Engineer: The surface this binder covers on Nitrososphaerota carbonic anhydrase is one face of a helix, together with a neighboring strand and nearby loops. The binder has 64 residues and meets it with two helices.

Target sequence: MFGTAISCMDGRIQEPIRRYITERFGLEHVDVITQPGIDGVLAGETTGGKSRIELIKCMLSISVNAHGSSTIVISGHYDCAGHPVSDEQHIHDIKKAVSRVKSWDGMSAIQVIGVWINKDWKVEVVA

Starting binder: SELEELEEELLRLAQKYQREFQENIPQMTEEEFQRFFERMKQESEEVLQRMDEAEEEEKKEEKS

A model of the two together, with the target as the first chain:
């Protein structure tokens, strides 16, 4: 059984996110989609970010159709070089990212969850 | 500009991946899918890195 992670490329968050998804939802495997500062990209906060969003949408559609992922976890994290904004702005952007992904075709039966990885590298559900 | 050209390239890659997936899904094994998914990640990362570099160069020029 598969989930899909949409997360920043930062190496510090990879294990926390994978562990959260596998343990919280009892999932065996996770397809991983990454871009620098991906919460900001999906929130529409990146200059010229339309192409970046279309790539994420493409890869997500392929993951869902190939593996039947029923759970998608979108993350943002503390001290993100790709999206250097306040913690509050990150959380706002994560919520916008969840809303955007939920609006895409084929997402109505899929659980889309937004998480914040805080300064202690712990996962907090925020949407 | 270089950023605009790279953005167009990224869009073309996304369109290419969707076409390749749709054309091959009936015959694709799990191993073939894993290689395809990894290829998408690797190829797009190269373009994304070039986009980041181009954006940084524009910021340096704006400061001068």
């Amino acid at each position: 059984m598969f989930g899909t992670a949409i997360s920043c490329m930062d190496g510090r968050i990879q294990e926390p996110i994978r562990r959260y998804i596998t343990e919280r939802f009892g999932l065996e495997h996770v397809d991983v989609i990454t871009q620098p500062g991906i919460d900001g990209v999906l929130a529409g906060e990146t200059t010229g970010g339309k192409s970046r969003i279309e790539l994420i949408k493409c890869m997500l559609s392929i993951s869902v159709n190939a593996h039947g992922s029923s759970t998608i976890v979108i993350s943002g994290h503390y001290d993100c070089a790709g999206h250097p904004v306040s913690d509050e702005q990150h959380i706002h952007d994560i919520k916008k990212a969840v809303s955007r992904v939920k609006s895409w075709d084929g997402m109505s039966a899929i659980q889309v969850i937004g998480v914040w990885i805080n300064k202690d590298w712990k996962v907090e559900v925020v949407a | 500009s270089e950023l605009e050209e790279l953005e167009e390239e990224l869009l073309r890659l996304a369109q290419k991946y969707q076409r390749e997936f749709q054309e091959n899904i009936p015959q694709m094994t799990e191993e073939e899918f894993q290689r395809f998914f990894e290829r998408m990640k690797q190829e797009s990362e190269e373009v994304l890195q070039r986009m980041d570099e181009a954006e940084e160069e524009e910021k340096k020029e704006e400061k001068s």

Analyst: Every structure and outcome here comes from computation, and none has been measured at the bench.

Engineer: What does K41Q do? This lysine on binder helix 2 hydrogen-bonds to the backbone of target V32.

Analyst: The variant outperforms the starting design in silico and becomes the current lead. Q41 hydrogen-bonds to the backbone and side chain of target T34 and rests against T34 and M59, while binder F37 gains contact with target I33. An amide can both donate and accept hydrogen bonds, which may suit this strand better than lysine does, though that need not be the only way to fit it.

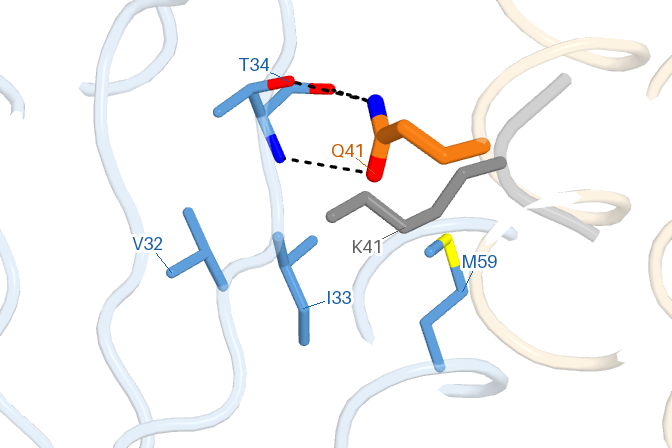
K41Q beside target V32, I33, T34 and M59, with the old side chain gray, the new one orange and target residues blue. Throughout, dashed lines are the polar contacts of just the one model drawn; only those that persist from model to model count as bonds in the text.

Engineer: How about F21W with F37M? F21 on helix 1 touches target I62, N65 and A66, and F37 on helix 2 spans target D31, I33, M59, I62 and S63.

Analyst: The pair underperforms the current lead in silico. W21 keeps the same partners, but M37 retains only target D31. A flexible methionine may not replace a broad ring bridging strand and helix, although either swap could be responsible.

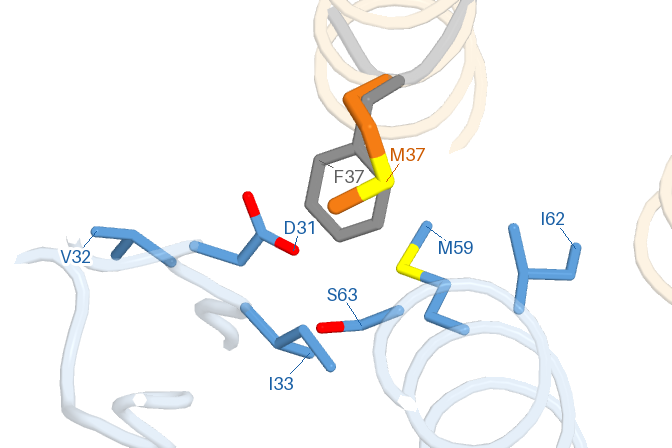
F37M among target D31, V32, I33, M59, I62 and S63.

Engineer: E7 on helix 1 only grazes target G48 and S51. What happens with E7N?

Analyst: It underperforms in silico by a wide margin. N7 sits against target S51 and hydrogen-bonds to it, but binder F37 loses target D31 and M59, and binder Q41 loses its close fit against target T34. The new bond may come with a shift that loosens helix 2.

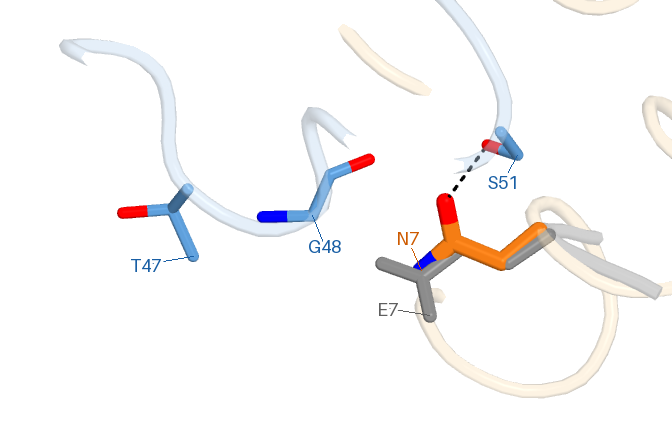
E7N near target T47, G48 and S51.

Engineer: And M40L? That helix 2 methionine lies against target M59 and I62.

Analyst: In silico it roughly matches the current lead, so methionine stays. L40 reaches only target M59. Binder Y17 also loses target L55, and binder F37 loses target D31 and S63, apparently at little cost.

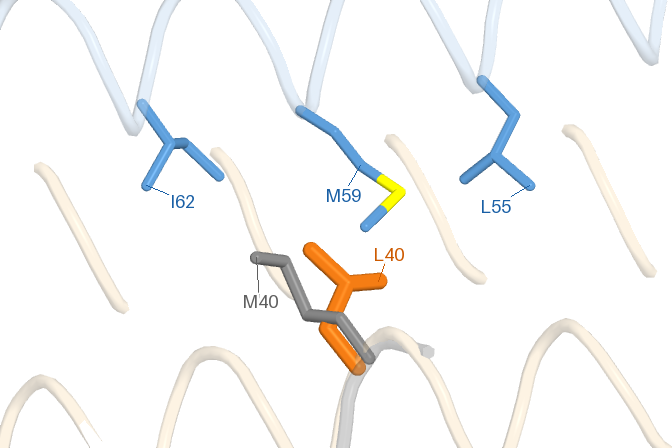
M40L with target L55, M59 and I62.

Engineer: Take L48I plus E62A, both on helix 2. L48 contacts target Q35 and R52, while E62 has no lasting contact with the target.

Analyst: This variant outperforms the current lead in silico and replaces it, so both swaps join K41Q. I48 meets the same target residues, and A62 still has no steady partner. The contacts do not explain the gain, and neither swap can be credited alone.

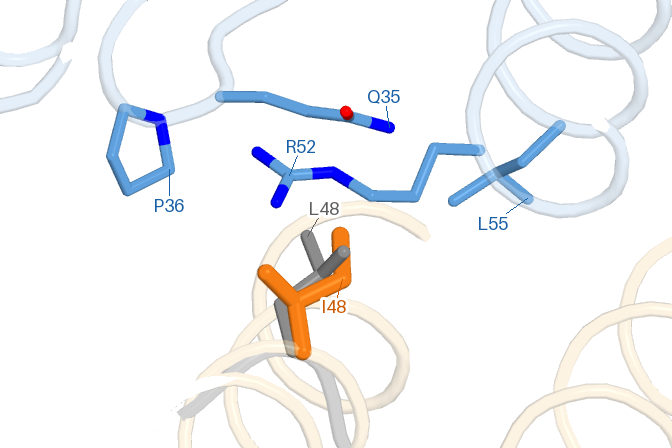
L48I beside target Q35, P36, R52 and L55.

Engineer: What about S44G, where the helix 2 serine leans on target L55?

Analyst: The predictions show little change, and serine is kept. G44 only brushes L55. Binder Y17 picks up target C58, and binder M51 trades target R52 for G48. The serine side chain seems to contribute little, or those shifts make up for it.

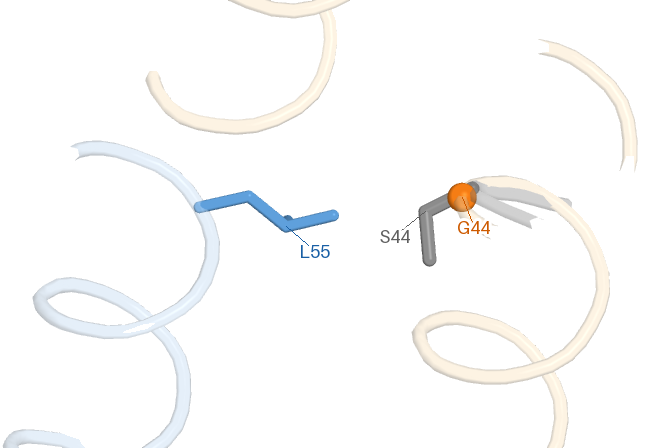
S44G next to target L55.

Engineer: F33 on helix 2 covers target I62, A66 and H67. How does F33L fare?

Analyst: It underperforms the current lead in silico. L33 keeps only A66. Leucine is still hydrophobic, but it probably lacks the reach and flat face needed to cover this end of the target helix.

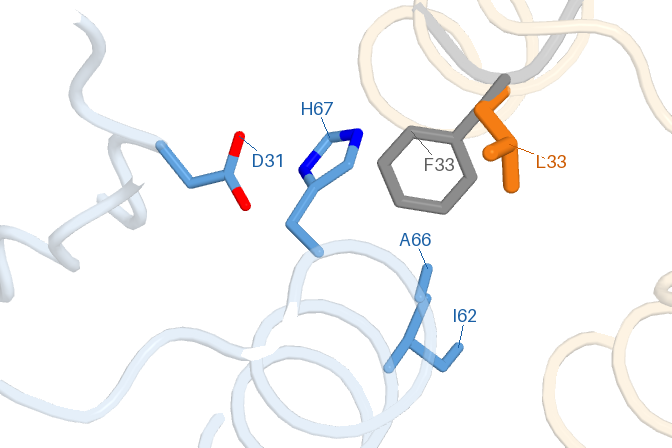
F33L with target D31, I62, A66 and H67.

Engineer: What does M40L do now that the lead carries I48 and A62? The methionine still touches target M59 and I62.

Analyst: Again the variant is about level in silico and is not adopted. Leucine holds target M59 and gives up I62, and binder Y17 loses target L55. Other binder residues cover I62, which may make this contact dispensable.

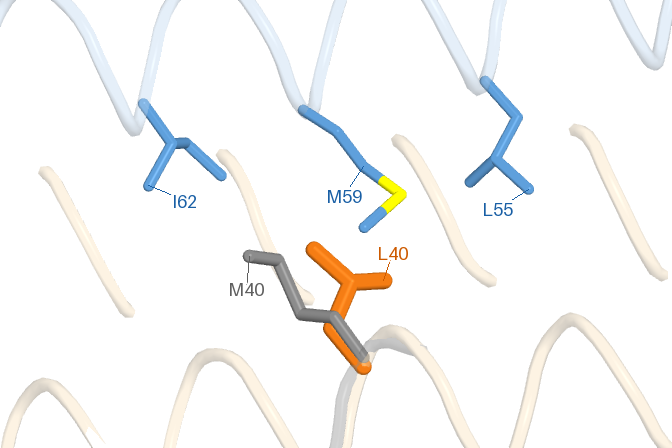
M40L alongside target L55, M59 and I62.

Engineer: Suppose Q18L and Q41R come together. Q18 on helix 1 touches target C58 and I62, and Q41 bonds to target T34 and contacts M59.

Analyst: They perform much like the current lead in silico, which stays. L18 keeps the same partners, and binder Y17 gains target C58. R41 gives up T34 and M59 and bonds to the backbone of target V32, as lysine does in the starting design. Either arginine is tolerated or the leucine offsets its cost.

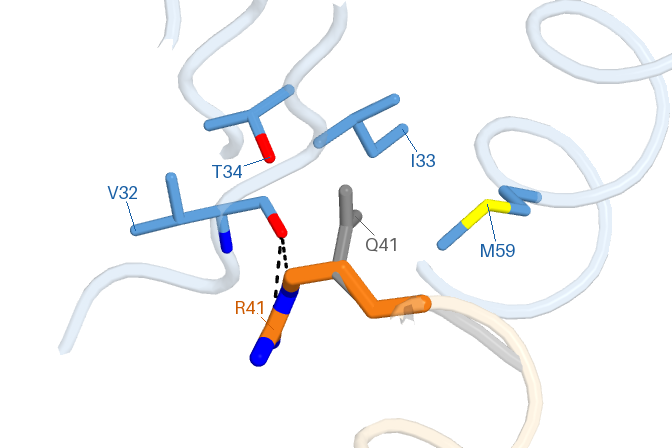
Q41R beside target V32, I33, T34 and M59.

Engineer: And Q18L alone, replacing that glutamine against target C58 and I62?

Analyst: It ties in silico, more or less, and is not carried forward. Leucine preserves both contacts, and binder Y17 again reaches target C58. With no clear benefit from leucine, arginine at binder position 41 looks tolerated. The bonds to target T34 therefore may not be the whole reason glutamine does better than lysine.

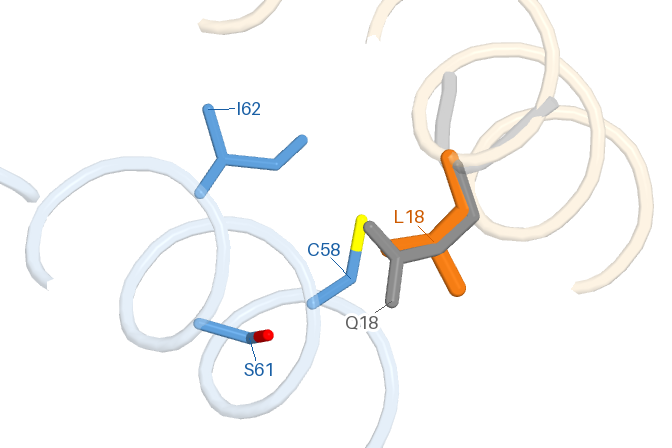
Q18L near target C58, S61 and I62.

Engineer: Y17 on helix 1 rests on target L55. What comes of Y17L?

Analyst: In silico, the swap underperforms. L17 leaves target L55 and merely skims I62, and binder M51 loses target R52. Since the M40L variants lose the same L55 contact without a penalty, that loss is an incomplete explanation. The tyrosine's bulk may also help seat the binder's helices.

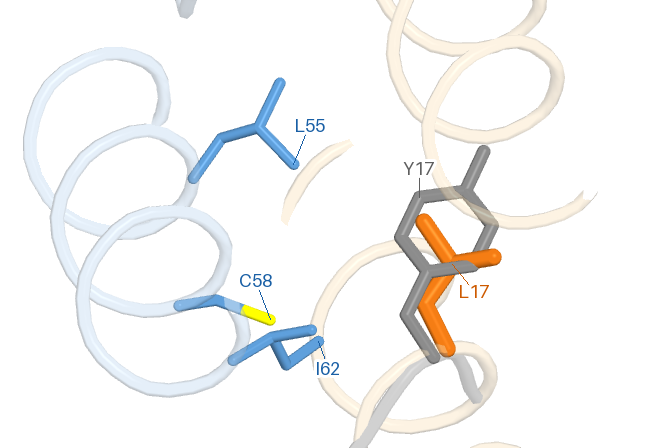
Y17L with target L55, C58 and I62.

Engineer: What about A14M with Q41L? A14 on helix 1 sits against target L55 and C58, and Q41 has its bonds to target T34 and contact with M59.

Analyst: That combination underperforms the current lead in silico. M14 adds target E54, while L41 touches target I33 and M59 with no hydrogen bonds. Binder L11, F37 and S44 lose target E54, M59 and L55, respectively. Crowding at position 14, the loss of a polar group at 41, or both could account for it.

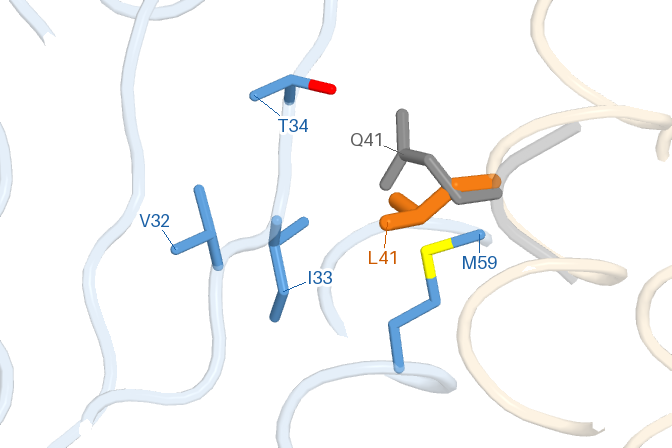
Q41L among target V32, I33, T34 and M59.

Engineer: P26, on helix 1, has no stable contact with the target. How does P26A do?

Analyst: The computed outcome is essentially unchanged, so proline remains. A26 finds no steady partner either. Alanine generally suits a helix better than proline, but no benefit shows here.

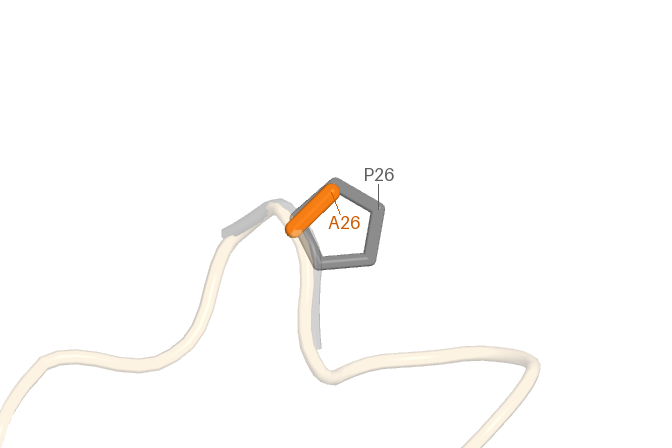
P26A, with no target residue close enough to draw.

Engineer: Its neighbor I25 also lacks a steady partner on the target. What does I25K give?

Analyst: A near tie in silico, leaving the current lead in place. K25 hydrogen-bonds to target N65. At the rim of an interface, such a bond probably does little more than replace one with water.

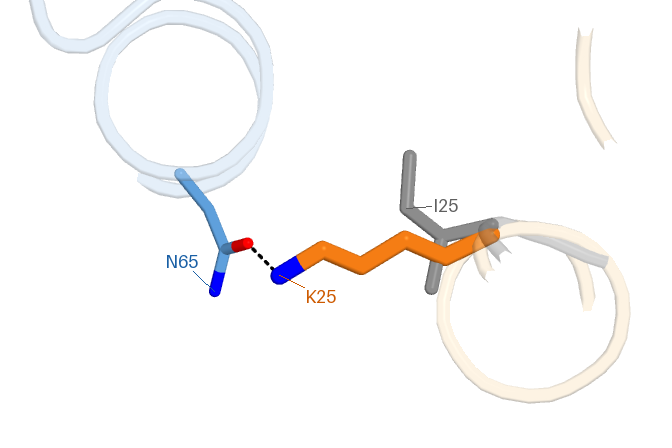
I25K next to target N65.

Engineer: And E55Q? This glutamate on binder helix 2 makes glancing contact with target T47.

Analyst: It neither outperforms nor underperforms the current lead appreciably in silico, and it is not kept. Q55 bonds to the backbone of T47, in a target loop, where competition from water may likewise cancel the gain.

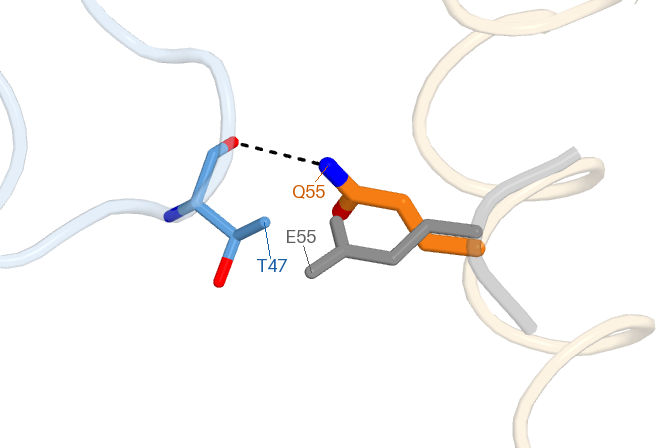
E55Q beside target T47.

Engineer: Consider A14L with Y17W. The alanine touches target L55 and C58, and the tyrosine touches target L55.

Analyst: The variant underperforms heavily in silico. L14 contacts target E54 as well as L55 and C58, and W17 stays on L55. Enlarging side chains a turn apart may prop helix 1 away from its preferred position. That fits the variant containing A14M, but neither case isolates position 14.

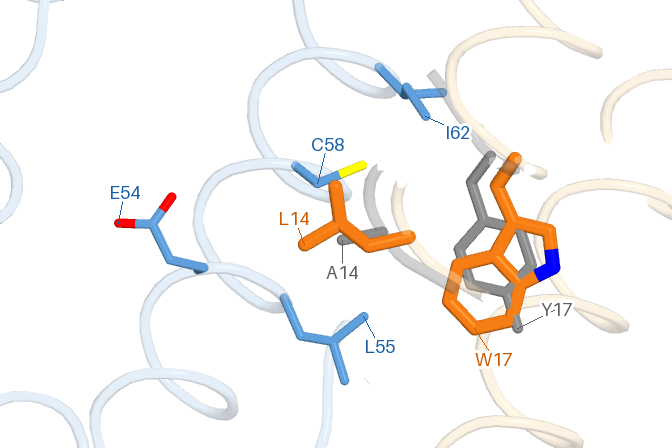
A14L and Y17W with target E54, L55, C58 and I62.

Engineer: What if the methionine against target M59 and I62 becomes valine, M40V?

Analyst: That comes out about even in silico, and the current lead stands. V40 keeps only target M59. Binder Q18 loses target C58, and binder Q41 no longer nestles against target T34. As with leucine, a shorter hydrophobic side chain appears sufficient.

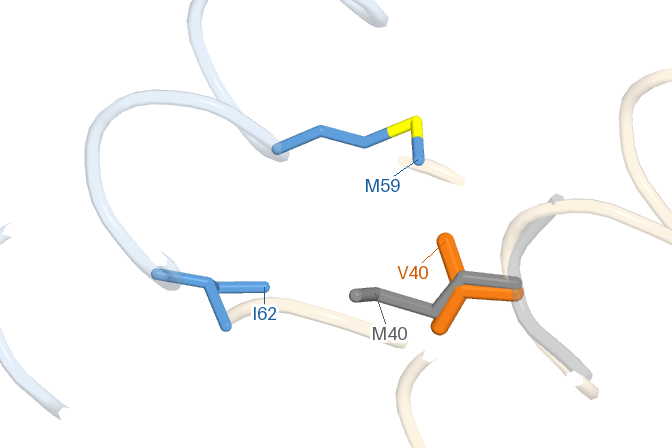
M40V near target M59 and I62.

Engineer: How does F21W do alongside M40L? F21 meets target I62, N65 and A66, and M40 meets target M59 and I62.

Analyst: Together they underperform the current lead in silico. W21 retains its partners, L40 keeps only target M59, and binder Y17 loses target L55. M40L alone shows those same losses with no penalty, which points to the tryptophan, at least in this pairing. Its larger ring may fit less well, though the contacts do not show why.

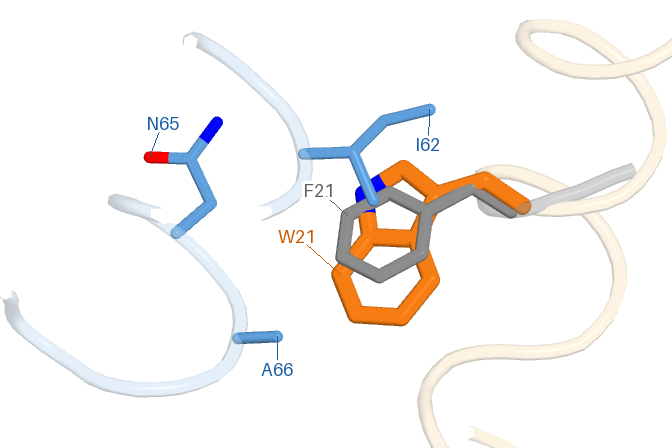
F21W beside target I62, N65 and A66.

Engineer: Which design comes out best overall?

Analyst: The one carrying K41Q, L48I and E62A. It outperforms the starting design in silico, and its interface is predicted with confidence.

Final binder: SELEELEEELLRLAQKYQREFQENIPQMTEEEFQRFFERMQQESEEVIQRMDEAEEEEKKEAKS

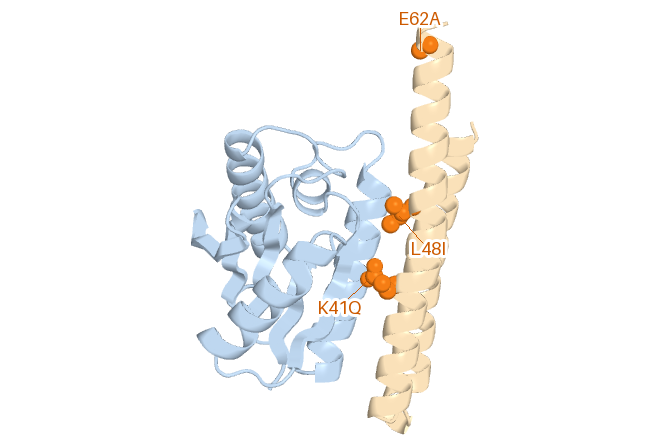
The whole final complex, with the target pale blue, the binder pale orange and side chains that differ from the start as orange spheres.

Engineer: So what does this target want from a binder?

Analyst: The predictions favor hydrophobic cover along the target helix, over L55, C58, M59, I62 and A66. Binder Y17, F21, F33 and F37 supply much of it. Aromatic rings do better than leucine at 17 and 33, while the case for phenylalanine at 21 and 37, and for a small residue at 14, rests on paired swaps.

Facing the target strand, binder position 41 favors glutamine over lysine, with arginine apparently tolerated. Binder I48 and A62 are favored as a pair. Toward the ends of the modelled interface, binder E30 hydrogen-bonds to target H67 and binder D52 forms a salt bridge with target R52, though no swap tests either.

Binder positions 18, 40 and 44 tolerate the swaps tried, and extra rim hydrogen bonds from 25 or 55 bring no clear predicted gain. The predictions argue against asparagine at 7, added bulk at 14 and 17 together, tryptophan at 21, and trading the interface's aromatic rings for smaller side chains.